Designing a minibinder against an AAA+ ATPase domain-containing protein

The target is an AAA+ ATPase domain-containing protein from Bacilli.

Target sequence: MEYIFLSGIHGVGKSTLVTKLRKEIEIKSFSVSDLIRRAGNNINTTAKNVSGISRNQELWKNELNKIEQDGCILLLDGHFCLLDSNSNITMLPFSTFEGTNMLKIILMQNKPQVIRERLLKRDNNEYSIELLEEFQNSEIRQTIKYSEQRNIELFIYDETEPFQELINFVRS

Starting binder sequence: QSSYDYYAPDLQKILKKQNKKQLKRSIKRISKMKNAPKEEINKALEVLAFRMKKQGFTIEDLEEELKKLDSSGERYETVKRLVQ

A model of the two together, with the target as the first chain:
Amino acid sequence: MEYIFLSGIHGVGKSTLVTKLRKEIEIKSFSVSDLIRRAGNNINTTAKNVSGISRNQELWKNELNKIEQDGCILLLDGHFCLLDSNSNITMLPFSTFEGTNMLKIILMQNKPQVIRERLLKRDNNEYSIELLEEFQNSEIRQTIKYSEQRNIELFIYDETEPFQELINFVRS
Amino acid sequence: QSSYDYYAPDLQKILKKQNKKQLKRSIKRISKMKNAPKEEINKALEVLAFRMKKQGFTIEDLEEELKKLDSSGERYETVKRLVQ
């Protein structure tokens, strides 16, 4: 199952970007966490007897392969870095995406001030500008590194870029 | 240059390199617009020039690629004029 990966930290504006894209392009969008949740709802018996690590990596990828595209472009919302409750930034292993067919990557970025405002308004969470800069910088570095190591086309997008250039990238 | 000011210095360099790749991809796409309407081509050239100016790229930075926009050089001269 071919998909476009949409990378970017929480609060960067990924859901708004998906909404804009759907106005121009037939898109089905899921997050990795959505696919894990679907796998949990559909799980039965024998998969639970396999190694938990092997099972977890297989489960969401199996759900990904069950999606009916119906002529739509498949967009998978995710990230390469996590921010934990102690404000530590953790990098996902690149093996997380092994066995999938990631066709392209869109990296969404924004000014840390905009991200902070969105997180405060949406989630009532206060983050320092410095932490958000570090978190976004880590996500950008990892996304570029993954793209280069796997020879996957990357487009870095923010709201000041002409939207048509993103459309051209998605359709190319 | 100024579009990168809020990033760490090493990341500024990495991002500029990536933006250059994105501009090169756009140039290649425009070079293949052989039979498109003139208006569509001109709009694409305007967008290309806008992105070059905003991201701090000169004609010299992308000279080799820009010369491949067309065989006549008309598109190259259009971008050169717009970037000024």

All structures and binding effects here are model predictions, and experiments might show something different.

1. What happens when the starting binder, our first reference, has valine in place of Ala8 and glutamate in place of Leu11? Result: it is predicted to bind worse, so the reference stays. In helix 1, Leu11 rests against the target's Asn137, Ile140 and Arg141. Glutamate bonds with both polar residues but leaves Ile140, and the binder's Asp10 loses its salt bridge to Arg141. Those losses may outweigh the new bonds, though loop position 8, only lightly in contact, changes too.

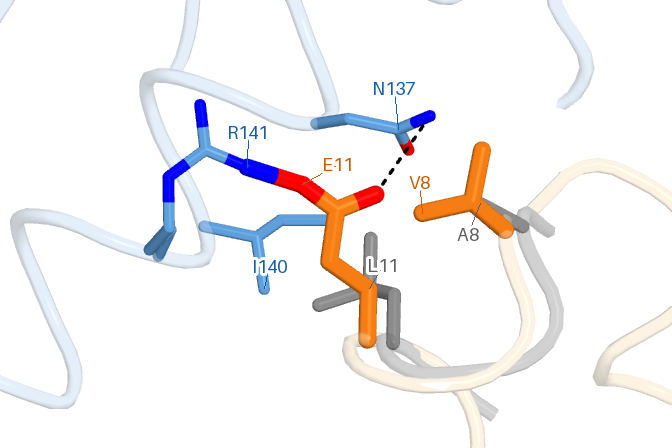
Glutamate in place of Leu11 and valine in place of Ala8, with old side chains gray, new ones orange, and target Asn137, Ile140 and Arg141 blue. The close-ups each come from a single predicted structure, whose polar contacts are dashed; only those that persist from model to model count as bonds in the text.

2. What about valine in place of Leu15, in helix 1? Result: predicted affinity increases, and this becomes the reference. Leucine lies against target Ile140, whereas the smaller valine only grazes Ile140, Ile144 and Ile156. The contacts do not explain the gain.

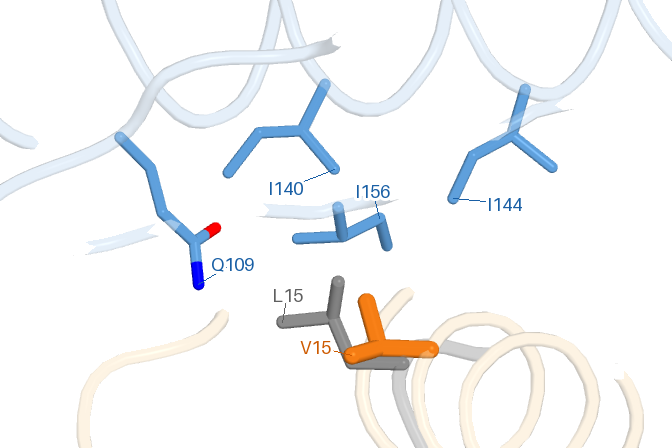
Valine in place of Leu15, with target Ile140, Ile144 and Ile156.

3. How does the binder fare with phenylalanine in place of Tyr7 and arginine in place of Gln18? Result: it scores far below the reference. Both positions keep their packing, but loop residue 7 loses its hydrogen bond to target Gln109, and residue 18, in helix 1, loses its bond to the backbone of target Leu154. Either loss could matter.

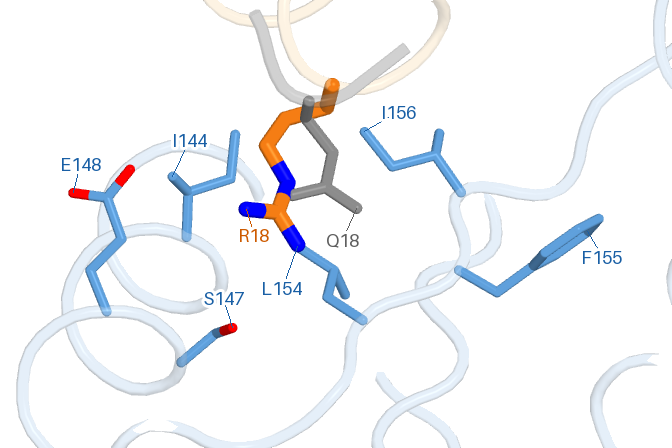
Arginine in place of Gln18, with target Leu154 and Ile156.

4. What follows from methionine in place of Val15 and tryptophan in place of Gln18? Result: the pair is predicted to be deleterious. Methionine reaches target Ile156, and tryptophan adds contact with target Ile144. However, the binder's hydrogen bonds to the Leu154 backbone disappear, and its Ile14 leaves Ile144. Extra bulk may be a poor exchange for these interactions.

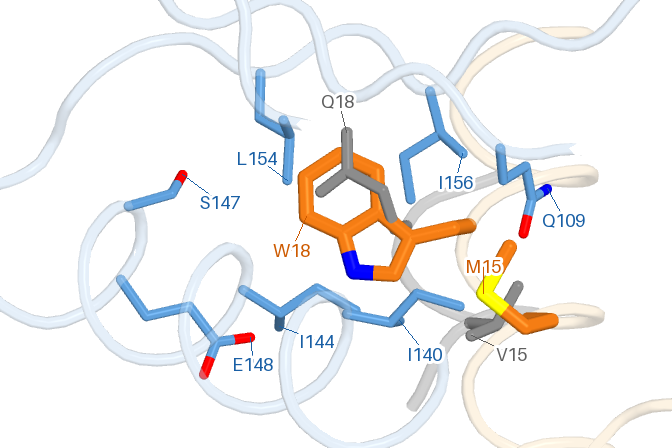
Tryptophan in place of Gln18 and methionine in place of Val15, with target Ile144, Leu154 and Ile156.

5. What if we have glutamate in place of Asp10, in helix 1, and glutamine in place of Arg51, in helix 2? Result: predicted affinity decreases. Glutamate preserves the salt bridge to target Arg141. Glutamine still touches target Pro162 but gives up arginine's packing and charge pairing with Glu165. This round cannot separate the two effects.

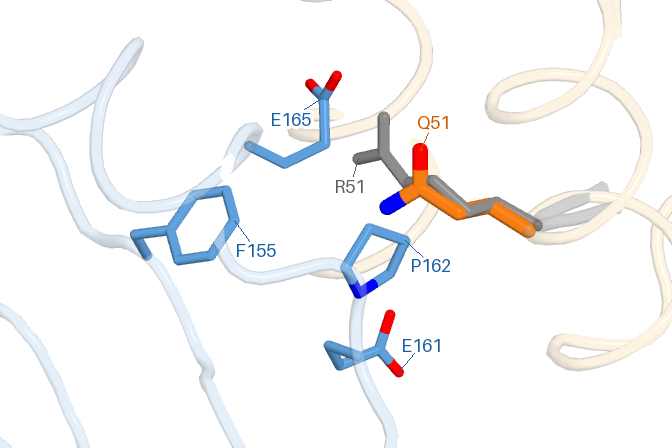
Glutamine in place of Arg51, with target Pro162 and Glu165.

6. And arginine in place of both Asp10 and Gln18? Result: the design is predicted to bind far worse. Arg10 cannot pair with the positive target Arg141 and finds no stable partner. Arg18 hydrogen-bonds to target Ser147 instead of the Leu154 backbone. The charge reversal and the lost backbone bond are both plausible causes.

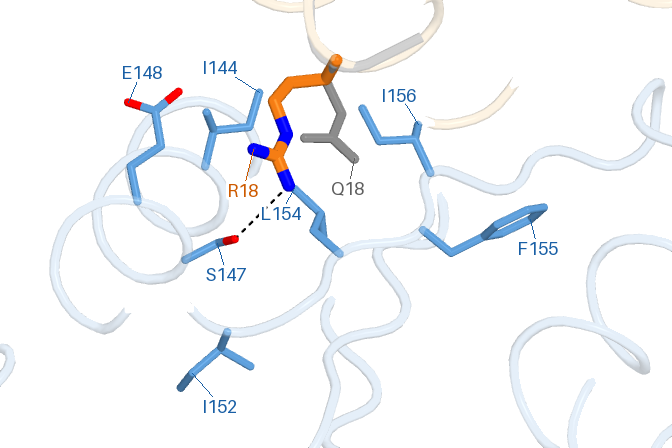
Arginine in place of Gln18, with target Ser147, Leu154 and Ile156.

7. What comes of aspartate in place of Leu11 and serine in place of Phe50? Result: predicted affinity decreases sharply. Like glutamate earlier, aspartate bonds with target Asn137 and Arg141 but abandons Ile140. In helix 2, serine loses phenylalanine's faint contact with target Thr160. The repeated pattern suggests that position 11 suits a nonpolar side chain.

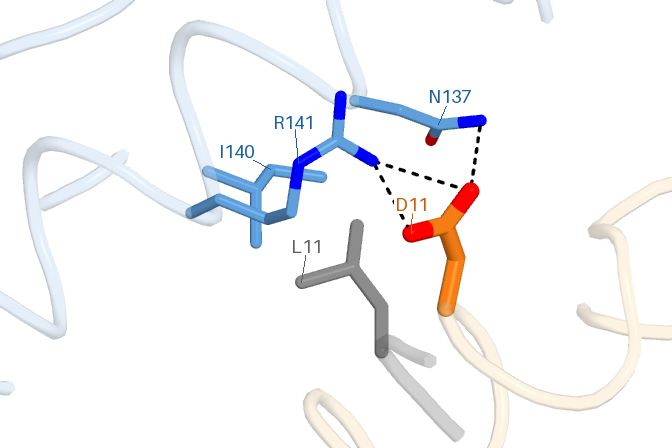
Aspartate in place of Leu11, with target Asn137, Ile140 and Arg141.

8. How about leucine in place of Asp10 and lysine in place of Arg29, both in helix 1? Result: this variant scores far below the reference. Leucine has no charge to offer target Arg141. Lysine hydrogen-bonds to target Asn168, which arginine leaned against, but drops the salt bridge to Glu165. Lost charge pairing at either site may be responsible.

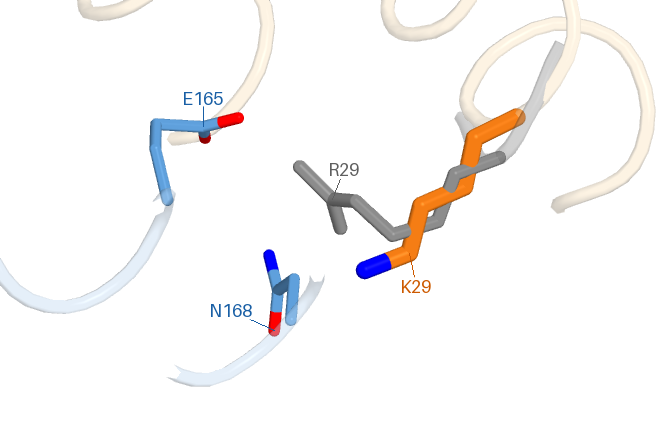
Lysine in place of Arg29, with target Glu165 and Asn168.

9. What do valine in place of Leu11 and threonine in place of Val47 do? Result: together they are predicted to be beneficial, and both enter the reference. Valine keeps contact with target Asn137, Ile140 and Arg141, as threonine, in helix 2, does with Pro162 and Glu165. The gain may arise in the binder's loop, where Tyr6 now meets target Asn110 and Glu133, and the Ala8 backbone hydrogen-bonds to target Asn137. Neither replacement can be credited alone.

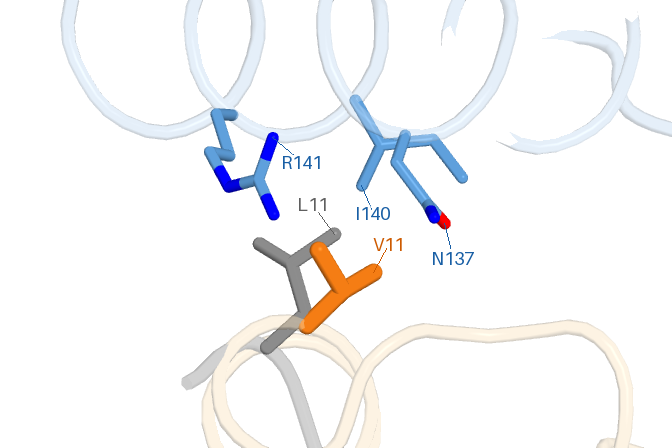
Valine in place of Leu11, with target Asn137, Ile140 and Arg141.

10. What happens with alanine in place of Tyr6 and asparagine in place of Val15? Result: the binder is predicted to bind worse. Tyrosine hydrogen-bonds to target Gln109 and covers Asn110, Lys111, Pro112 and Glu133, while alanine merely brushes Glu133. Asparagine trades valine's contact with target Ile156 for a bond to Gln109. Reduced packing is a likely cost.

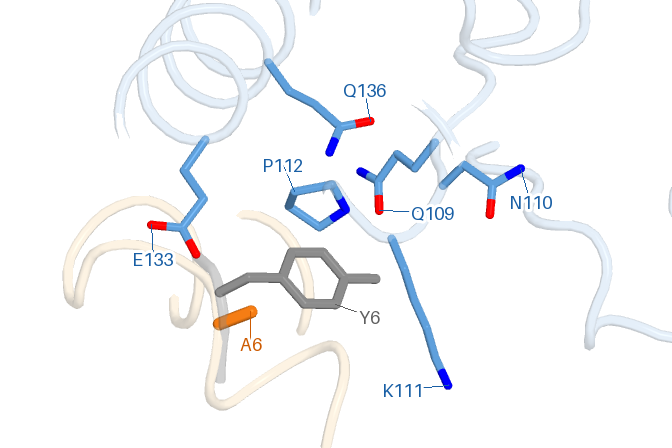
Alanine in place of Tyr6, with target Gln109, Lys111, Pro112 and Glu133.

11. What does methionine in place of Arg51 do? Result: it is predicted to be neutral, and the reference keeps arginine. Methionine retains contact with target Pro162 but forms no salt bridges to Glu161 or Glu165. Those bridges seem dispensable here, although a new hydrogen bond from binder Tyr4 to Glu161 may compensate.

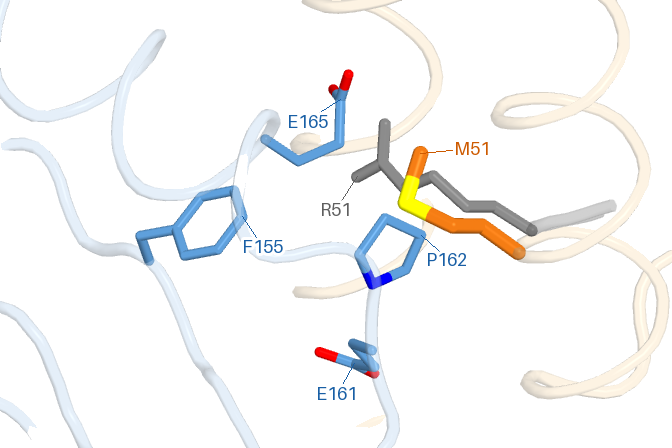
Methionine in place of Arg51, with target Glu161, Pro162 and Glu165.

12. How do phenylalanine in place of Tyr7 and histidine in place of Asp10 fare? Result: the pair scores below the reference. Phenylalanine adds contact with target Gln136 but lacks the hydroxyl for bonding to Gln109. Histidine only skims target Arg141, with no salt bridge. Both polar losses may contribute, as may the loosened contacts of binder Tyr6 and Ala8.

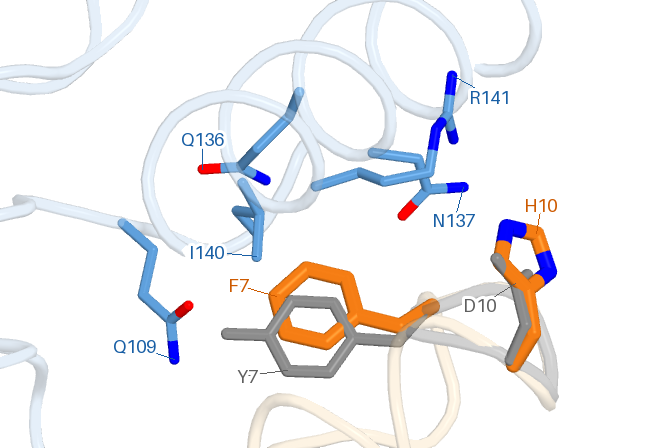
Phenylalanine in place of Tyr7 and histidine in place of Asp10, with target Gln109, Gln136 and Arg141.

13. What about glutamine in place of Arg25 and aspartate in place of Arg51? Result: predicted affinity decreases. In helix 1, Arg25 pairs with target Glu153 and lies against Phe169, while glutamine holds neither. Asp51 still touches target Pro162 but puts a negative charge near Glu161, probably turning attraction into repulsion.

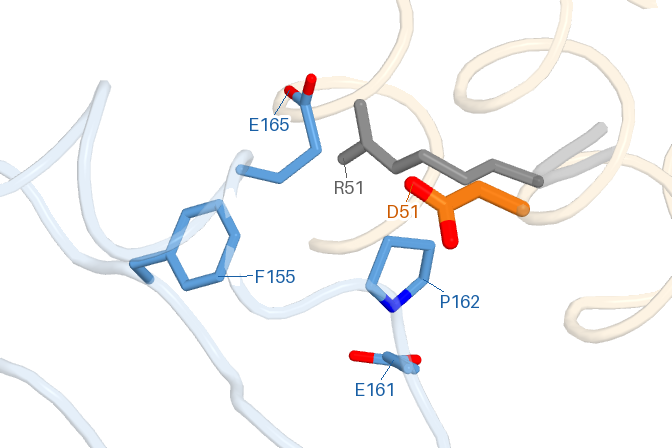
Aspartate in place of Arg51, with target Glu161, Pro162 and Glu165.

14. What follows from serine in place of Ala8 and tyrosine in place of Val11? Result: they are predicted to be strongly deleterious. Position 8 loses its backbone bond to target Asn137. Tyrosine hydrogen-bonds to target Arg141 but misses Ile140, suggesting that its ring fits poorly where valine sat.

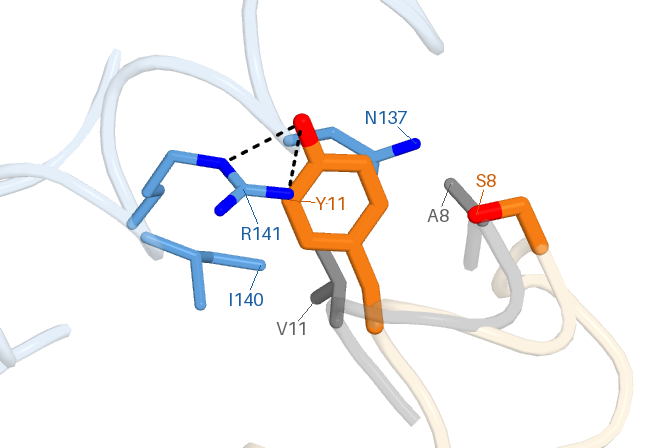
Tyrosine in place of Val11 and serine in place of Ala8, with target Asn137, Ile140 and Arg141.

15. And leucine in place of Asp10, with arginine in place of Lys54? Result: the design is predicted to bind much worse. The salt bridge to target Arg141 disappears again. In helix 2, arginine stays against target Thr160 but loses lysine's bonds to Thr160 and Glu161. The resemblance to round 8 points toward Leu10, without isolating it.

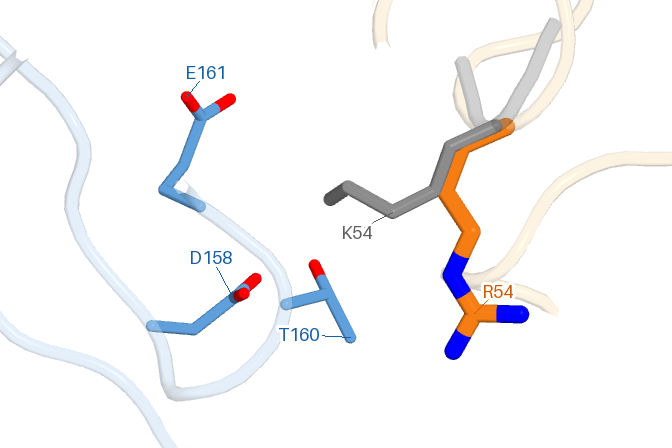
Arginine in place of Lys54, with target Asp158, Thr160 and Glu161.

16. What comes of leucine in place of Ile14 and glutamate in place of Lys54? Result: this design scores above the reference and replaces it. In helix 1, leucine keeps contact with target Ile144 but leaves Arg141. Glutamate rests against target Thr160 without lysine's bonds to Thr160 and Glu161. Meanwhile, binder Gln22 and Gln55 gain hydrogen bonds to Glu161 and Thr160, respectively, so the benefit may be indirect.

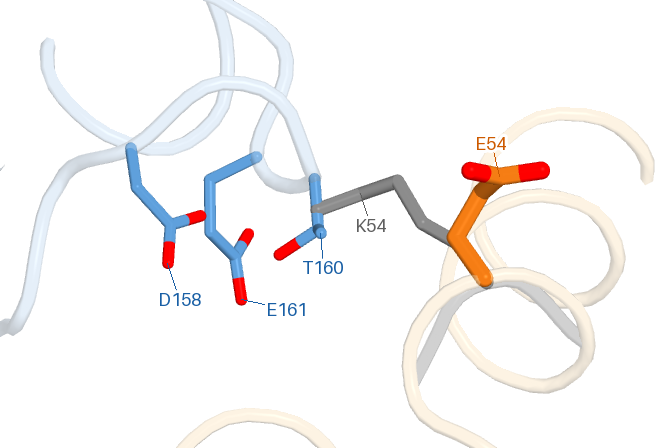
Glutamate in place of Lys54, with target Asp158, Thr160 and Glu161.

The best design overall comes from round 16. It carries Val11, Leu14, Val15, Thr47 and Glu54, has a confidently modelled interface, and is predicted to bind far better than the start.

Final binder sequence: QSSYDYYAPDVQKLVKKQNKKQLKRSIKRISKMKNAPKEEINKALETLAFRMKEQGFTIEDLEEELKKLDSSGERYETVKRLVQ

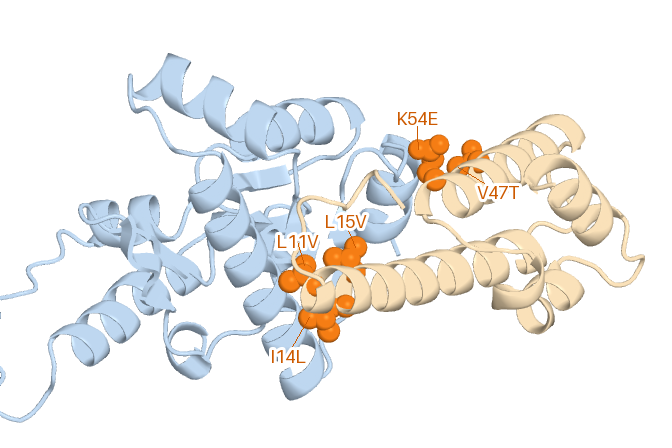
The final complex, with the target pale blue, the binder pale orange, and side chains that differ from the start as orange spheres.

What, then, does this target want? In the binder's loop, the predictions favor Tyr6 spread over target Lys111 and Pro112, Tyr7 bonded to target Gln109, and the Ala8 backbone bonded to target Asn137. Along helix 1, they favor aspartate at 10 facing target Arg141, and modest aliphatic side chains at 11, 14 and 15 against target Ile140, Ile144 and Ile156. Glutamines at 18 and 22 bond to the target's strand backbone, while arginines at 25 and 29 meet its Glu153 and Glu165. In helix 2, arginine or methionine suits position 51 beside target Pro162, and position 54 need not be positive.

The predictions disfavor designs that lose the acid at 10, put an acid or tyrosine at 11, enlarge residue 18, shrink residue 6, remove the hydroxyl at 7 or place aspartate at 51. Each of these warnings is an inference from paired replacements, and those that recur, at positions 10, 11 and 18 especially, deserve the most weight.